# Nanobody substitutions around a helical glutamate

A glutamate projects from a helix of the target, a bacterial reactive intermediate/imine deaminase, and the starting nanobody met it with an arginine, a serine and a histidine. Every structure here was computed, and each binding outcome was judged from those modelled interfaces rather than measured.

Target sequence: MKKLIHTDHAPKALGPYSQAVLDGDTLFLSGQIGIEAETGKFVEGGVEAQTHRVLKNIAAVLEAAAMGMENIVKTTIYLASMEDFQKVNEIYSRYFVKNPPARATVEVARLPLGALVEIEAIARK

Starting nanobody: EVQLVESGGGLVQPGGSLRLSCAASGFTIFNNGSIGWVRRAPGKGEELVARIHVVIKFTSYADSVKGRFTISADISKNTAYLQMNSLRVEDTAVYYCAKVFHLSGSDTYRADYWGQGTLVTVSS

Here is the predicted structure of the unmutated complex.
Amino acid sequence: MKKLIHTDHAPKALGPYSQAVLDGDTLFLSGQIGIEAETGKFVEGGVEAQTHRVLKNIAAVLEAAAMGMENIVKTTIYLASMEDFQKVNEIYSRYFVKNPPARATVEVARLPLGALVEIEAIARK
Amino acid sequence: EVQLVESGGGLVQPGGSLRLSCAASGFTIFNNGSIGWVRRAPGKGEELVARIHVVIKFTSYADSVKGRFTISADISKNTAYLQMNSLRVEDTAVYYCAKVFHLSGSDTYRADYWGQGTLVTVSS
């Protein structure tokens, strides 16, 4: 039975989607970009700052479902440029020290609102 | 095994200060949601007085303690702190450290892995 997950500590869903959906023990998180929840604006500092903000947004959504970063089993990283891979990977690694999730990383033609990075996740209790 | 151990309670006069510590083991406070301080006093219900989420860098406080209490964390020591200033007699309680979640669709919290508590007594 699915449950819609919402928190004010992550950017509001501005379309026909939820921040996450909990179905049984599995949480499906919508992709996050480097926007601050309170201002609705991109953080300054390029892809490195955006990566931190993405992961903080994911952490906020996880808390709303009584989960933490350690519950993530899968991530998908979408990059505006694969040249940013090493920068994104270095920051990402700080959030997944033990038992990192399965991961895919791809370059895409374009991300929403001109984002440099987007990460979606699947988590489980 | 997740454990939270409180320390730093004691007897203090009104207007005084205390600093409580919450040492965490079995998990890392950086990657595991929020740590909070909950207090219980005789004849009163429990109250979440402060919460910190280290990843988001977010803190919140009960109205009864805003401006007087400050929650913080030291990641290298895996420890959270509650600095209590301008203490009042009504702050007398057993203070517990816990993992705290502010859940979707609720104005309340869920607190897990409670410590044993540390007594704070504010009296002349």

Numbering runs sequentially along each chain, not by an antibody scheme, making that glutamate E63. Each step was compared with the template, the best design so far.

## Step 1: R110L

Binder R110, in CDR3, only grazed target A66. With leucine there, predicted binding was weaker. The variant could not be placed reliably on the target, and so faint an original contact did not explain the loss.

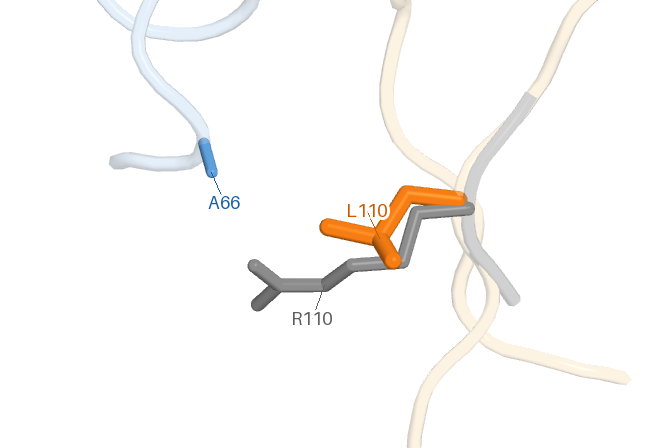
R110L overlaid on the earlier pose near target A66, with the old side chain gray, the new one orange and target residues blue. Each close-up shows one of several predicted models, with close polar atoms joined by dashes; the discussion ignores those that don't recur across predictions.

## Step 2: S104R

In CDR3, S104 lay against target I5 and A64 and hydrogen-bonded to the backbones of H6 and A64. The arginine variant came out behind in the prediction. Its placement was uncertain, but a long side chain probably fitted poorly so near the target backbone.

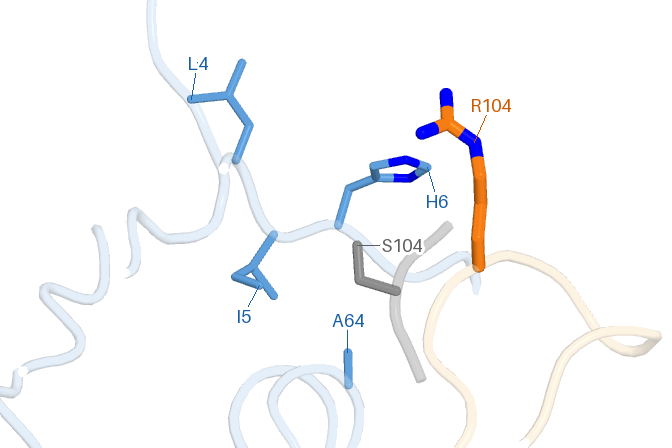
S104R beside target L4, I5, H6 and A64.

## Step 3: R110V

Valine next replaced the arginine that skimmed target A66. Predicted binding was reduced, and no dependable pose emerged to show why. The starting design remained the template.

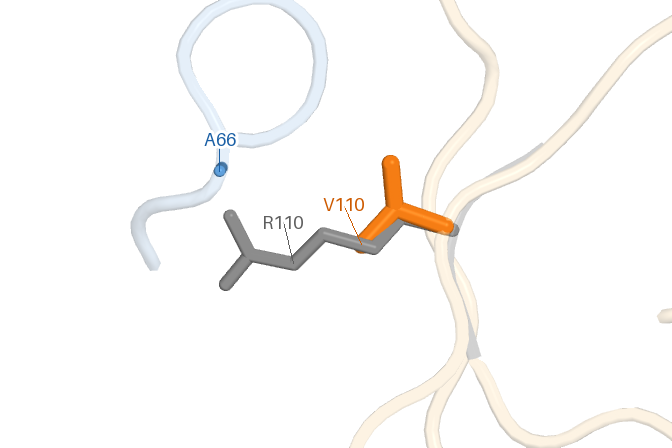
R110V overlaid on the earlier pose near target A66.

## Step 4: H53Y

H53, in CDR2, rested against target E63. Tyrosine made predicted binding far stronger and was carried forward.

Y53 kept that contact, reached target A59 and hydrogen-bonded to its backbone. Binder N32 also engaged target G68, M69 and E70, while binder V55 and I56 gave up some helix contacts. The longer, hydroxyl-tipped ring may have anchored the nanobody in a position that brought CDR1 closer.

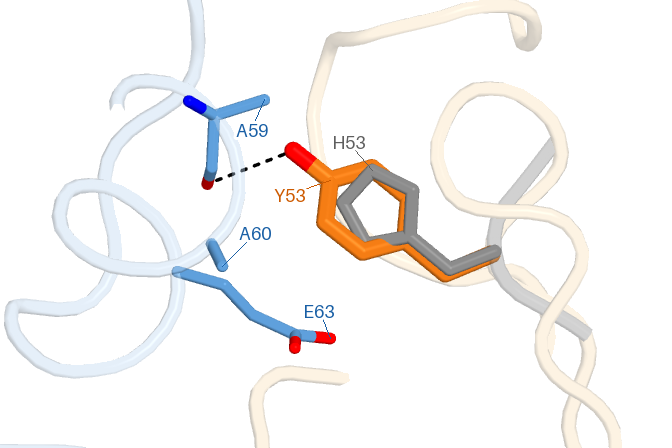
H53Y with target A59, A60 and E63.

## Step 5: R110H

On the new template, histidine replaced R110 at its glancing contact with target A66. Predicted binding was essentially unchanged, so arginine stayed. H110 made no lasting target contact. This position may prefer polar residues to aliphatic ones, although leucine and valine had been tried on a different template.

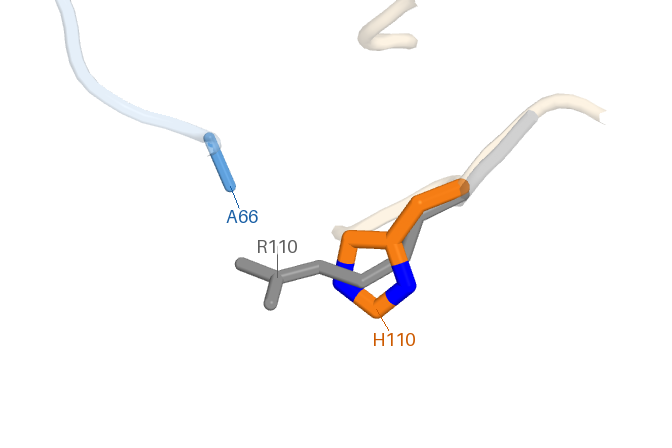
R110H near target A66.

## Step 6: F101R and L103I

Within CDR3, F101 covered target E63, A66 and M67, and L103 also touched A66. The double substitution came out far behind in the prediction, without a trustworthy pose. Exchanging a ring for a charge over a largely nonpolar patch was a plausible cause, but neither substitution was tested alone.

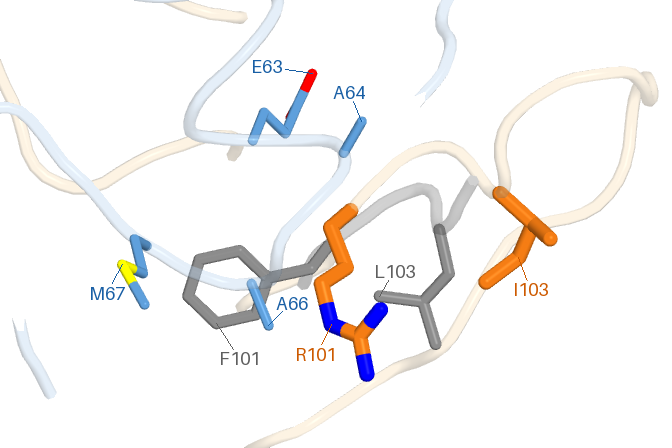
F101R and L103I with target E63, A64, A66 and M67.

## Step 7: N31V and F58Q

N31, in CDR1, lay against target M69, shared a backbone hydrogen bond with it, and bonded to the backbone of Y95. F58, in CDR2, leaned on target H9. Replacing both left predicted binding far weaker. No reliable arrangement was found, though valine's inability to form side-chain hydrogen bonds and the loss of the ring could both have contributed.

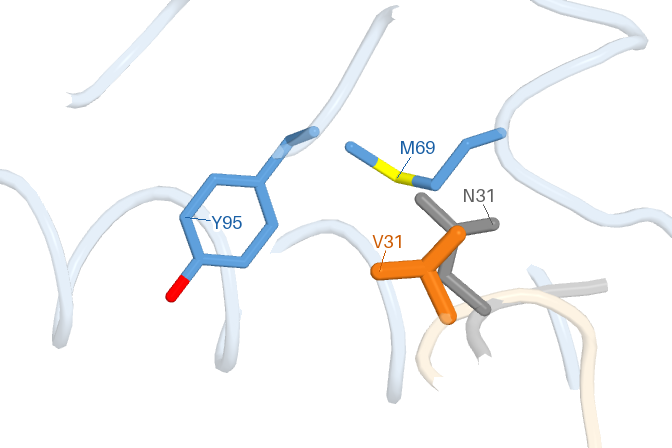
N31V beside target M69 and Y95.

## Step 8: F101W and H102F

F101 spanned target E63, A66 and M67, whereas its CDR3 neighbor H102 only brushed E63 and A64. Together the substitutions improved predicted binding, and both entered the template.

The new residues had the same partners, so the contacts offered no clear explanation. Tryptophan may have covered the patch more fully, but the gain could only be assigned to the pair.

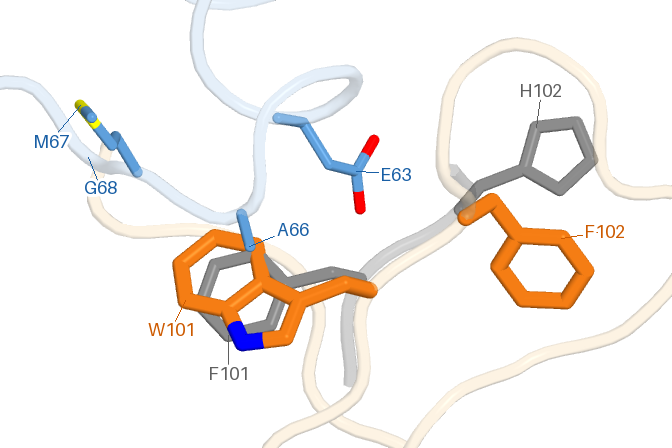
F101W and H102F with target E63, A66, M67 and G68.

## Step 9: K57D

K57, in CDR2, held its positive charge close to that of target K56. Aspartate came out ahead in the prediction and was kept. D57 formed a salt bridge with K56, so the benefit likely came from turning repulsion into attraction.

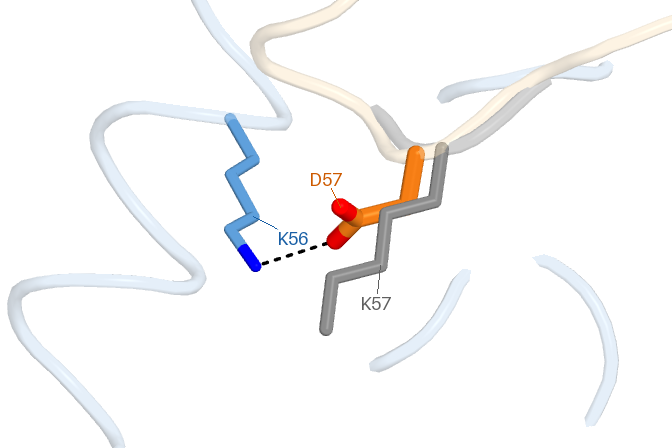
K57D beside target K56.

## Step 10: S34H

The hydroxyl of S34, in CDR1, hydrogen-bonded to target E63. Histidine sharply reduced predicted binding.

H34 still bonded to E63 and pressed against it, and the backbone of binder F102 gained a bond to it too. However, the salt bridge from binder R51 to E63 disappeared. The bulkier ring probably disrupted a charge pair worth more than the added contacts.

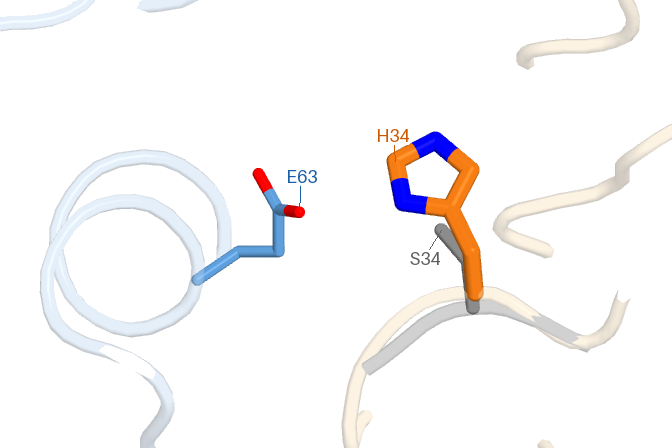
S34H beside target E63.

## Step 11: N32H and S104Q

Binder N32 touched target G68 and E70 and hydrogen-bonded to M69 and E70, while binder S104 nestled among target I5, H6 and A64. Predicted binding was weaker with both replaced.

H32 retained only its contact with E70, without hydrogen bonds. Q104 bonded to the backbones of target L4 and H6 but lost A64. Either loss could have mattered, and renewed helix contacts from binder V55 and I56 apparently did not compensate.

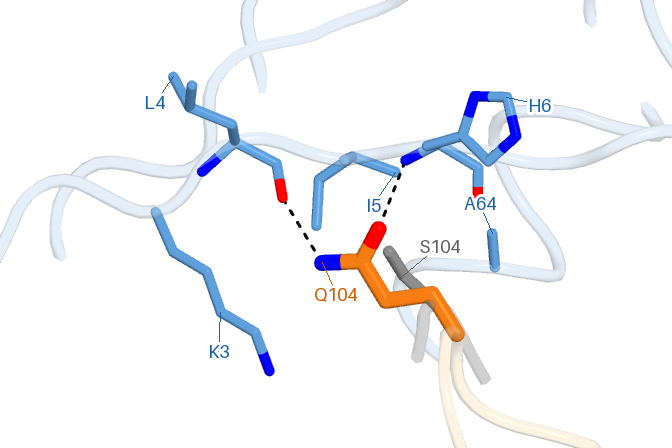
S104Q with target K3, L4, I5, H6 and A64.

## Step 12: F30R

The ring of F30, in CDR1, sat against target Y95. Arginine put the design behind the template in the prediction. R30 scarcely reached target R94 and Y95, and binder N32 lost its G68 contact and its bonds to the target backbone. The ring may therefore have helped position the surrounding loop.

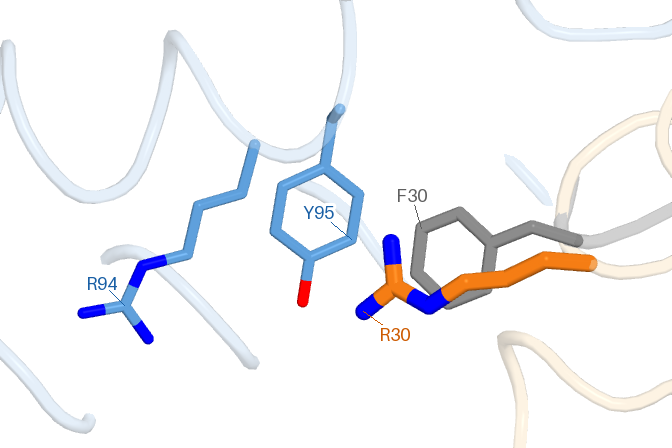
F30R near target R94 and Y95.

## Step 13: N31F

Binder N31 linked the backbones of target M69 and Y95 through hydrogen bonds. Phenylalanine reduced predicted binding.

F31 kept the M69 backbone bond and touched Y95 without bonding to it. Meanwhile, binder F30 lost Y95, and binder N32 lost its G68 contact and M69 bond. The added ring seemed to displace its neighbors.

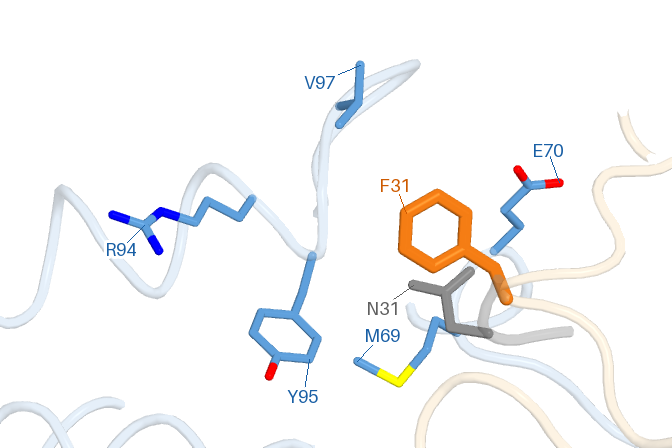
N31F with target M69, E70, R94, Y95 and V97.

## Step 14: F102W

F102, in CDR3, made only marginal contact with target E63 and A64. Tryptophan came out about level in the prediction and was not adopted. W102 remained just as peripheral, suggesting that the larger ring found little extra surface, although binder I56 gained contact with target A60.

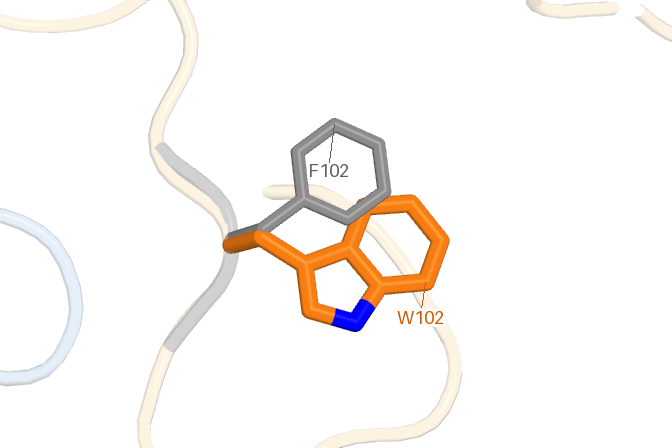
F102W, with no target residue close enough to be drawn.

## Step 15: F58Q

Binder F58, resting on target H9, was now replaced alone. Predicted binding was weaker. Q58 touched H9 and hydrogen-bonded to it, but binder I56 lost its own H9 contact. A ring probably suited this histidine better than an amide did. The larger loss in step 7 hinted that N31V had also been costly, though the templates differed.

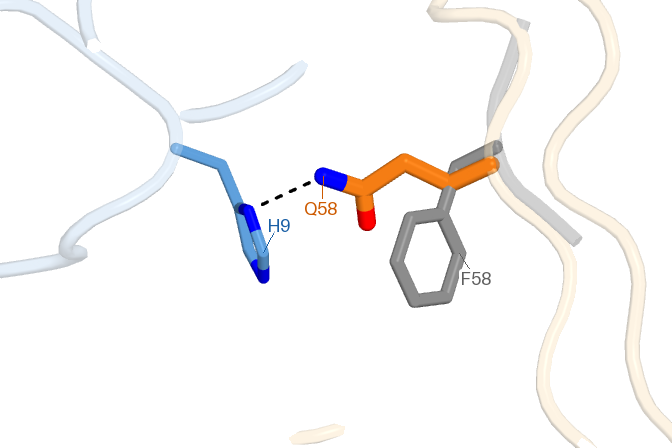
F58Q beside target H9.

## The resulting design and the target's preferences

The best design was that of step 9, carrying H53Y, K57D, F101W and H102F. Its predicted binding was far stronger than the start's, and its interface was modelled with confidence.

Final nanobody: EVQLVESGGGLVQPGGSLRLSCAASGFTIFNNGSIGWVRRAPGKGEELVARIYVVIDFTSYADSVKGRFTISADISKNTAYLQMNSLRVEDTAVYYCAKVWFLSGSDTYRADYWGQGTLVTVSS

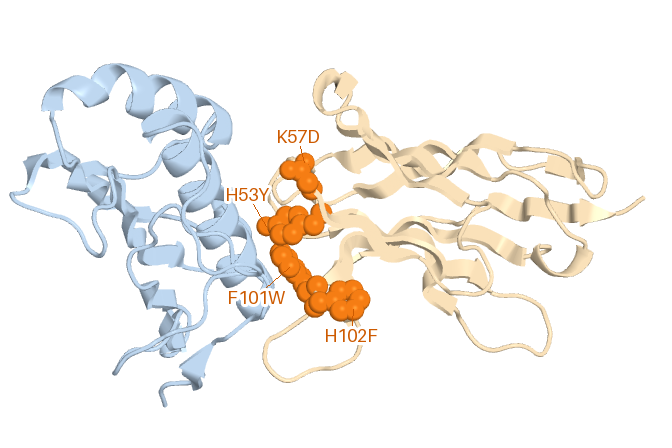
The final complex, with the target pale blue, the binder pale orange and side chains that differ from the start as orange spheres.

The predictions favored surrounding target E63 with a small hydrogen-bond donor at binder position 34, a salt-bridging arginine at 51 and a tyrosine at 53 that reached the helix backbone. They also favored a negative charge at 57, opposite target K56, and aromatic rings at 30, 58 and 101 against target Y95, H9 and the A66–M67 patch, respectively. Tryptophan at 101 was supported only together with phenylalanine at 102.

Compact polar residues at binder positions 31, 32 and 104 appeared to suit the target's exposed backbone. The predictions argued against added bulk at 31, 34 or 104, a positive charge facing K56, and aliphatic residues at 110. An extra contact was seldom favored when it cost a neighbor its salt bridge or hydrogen bonds.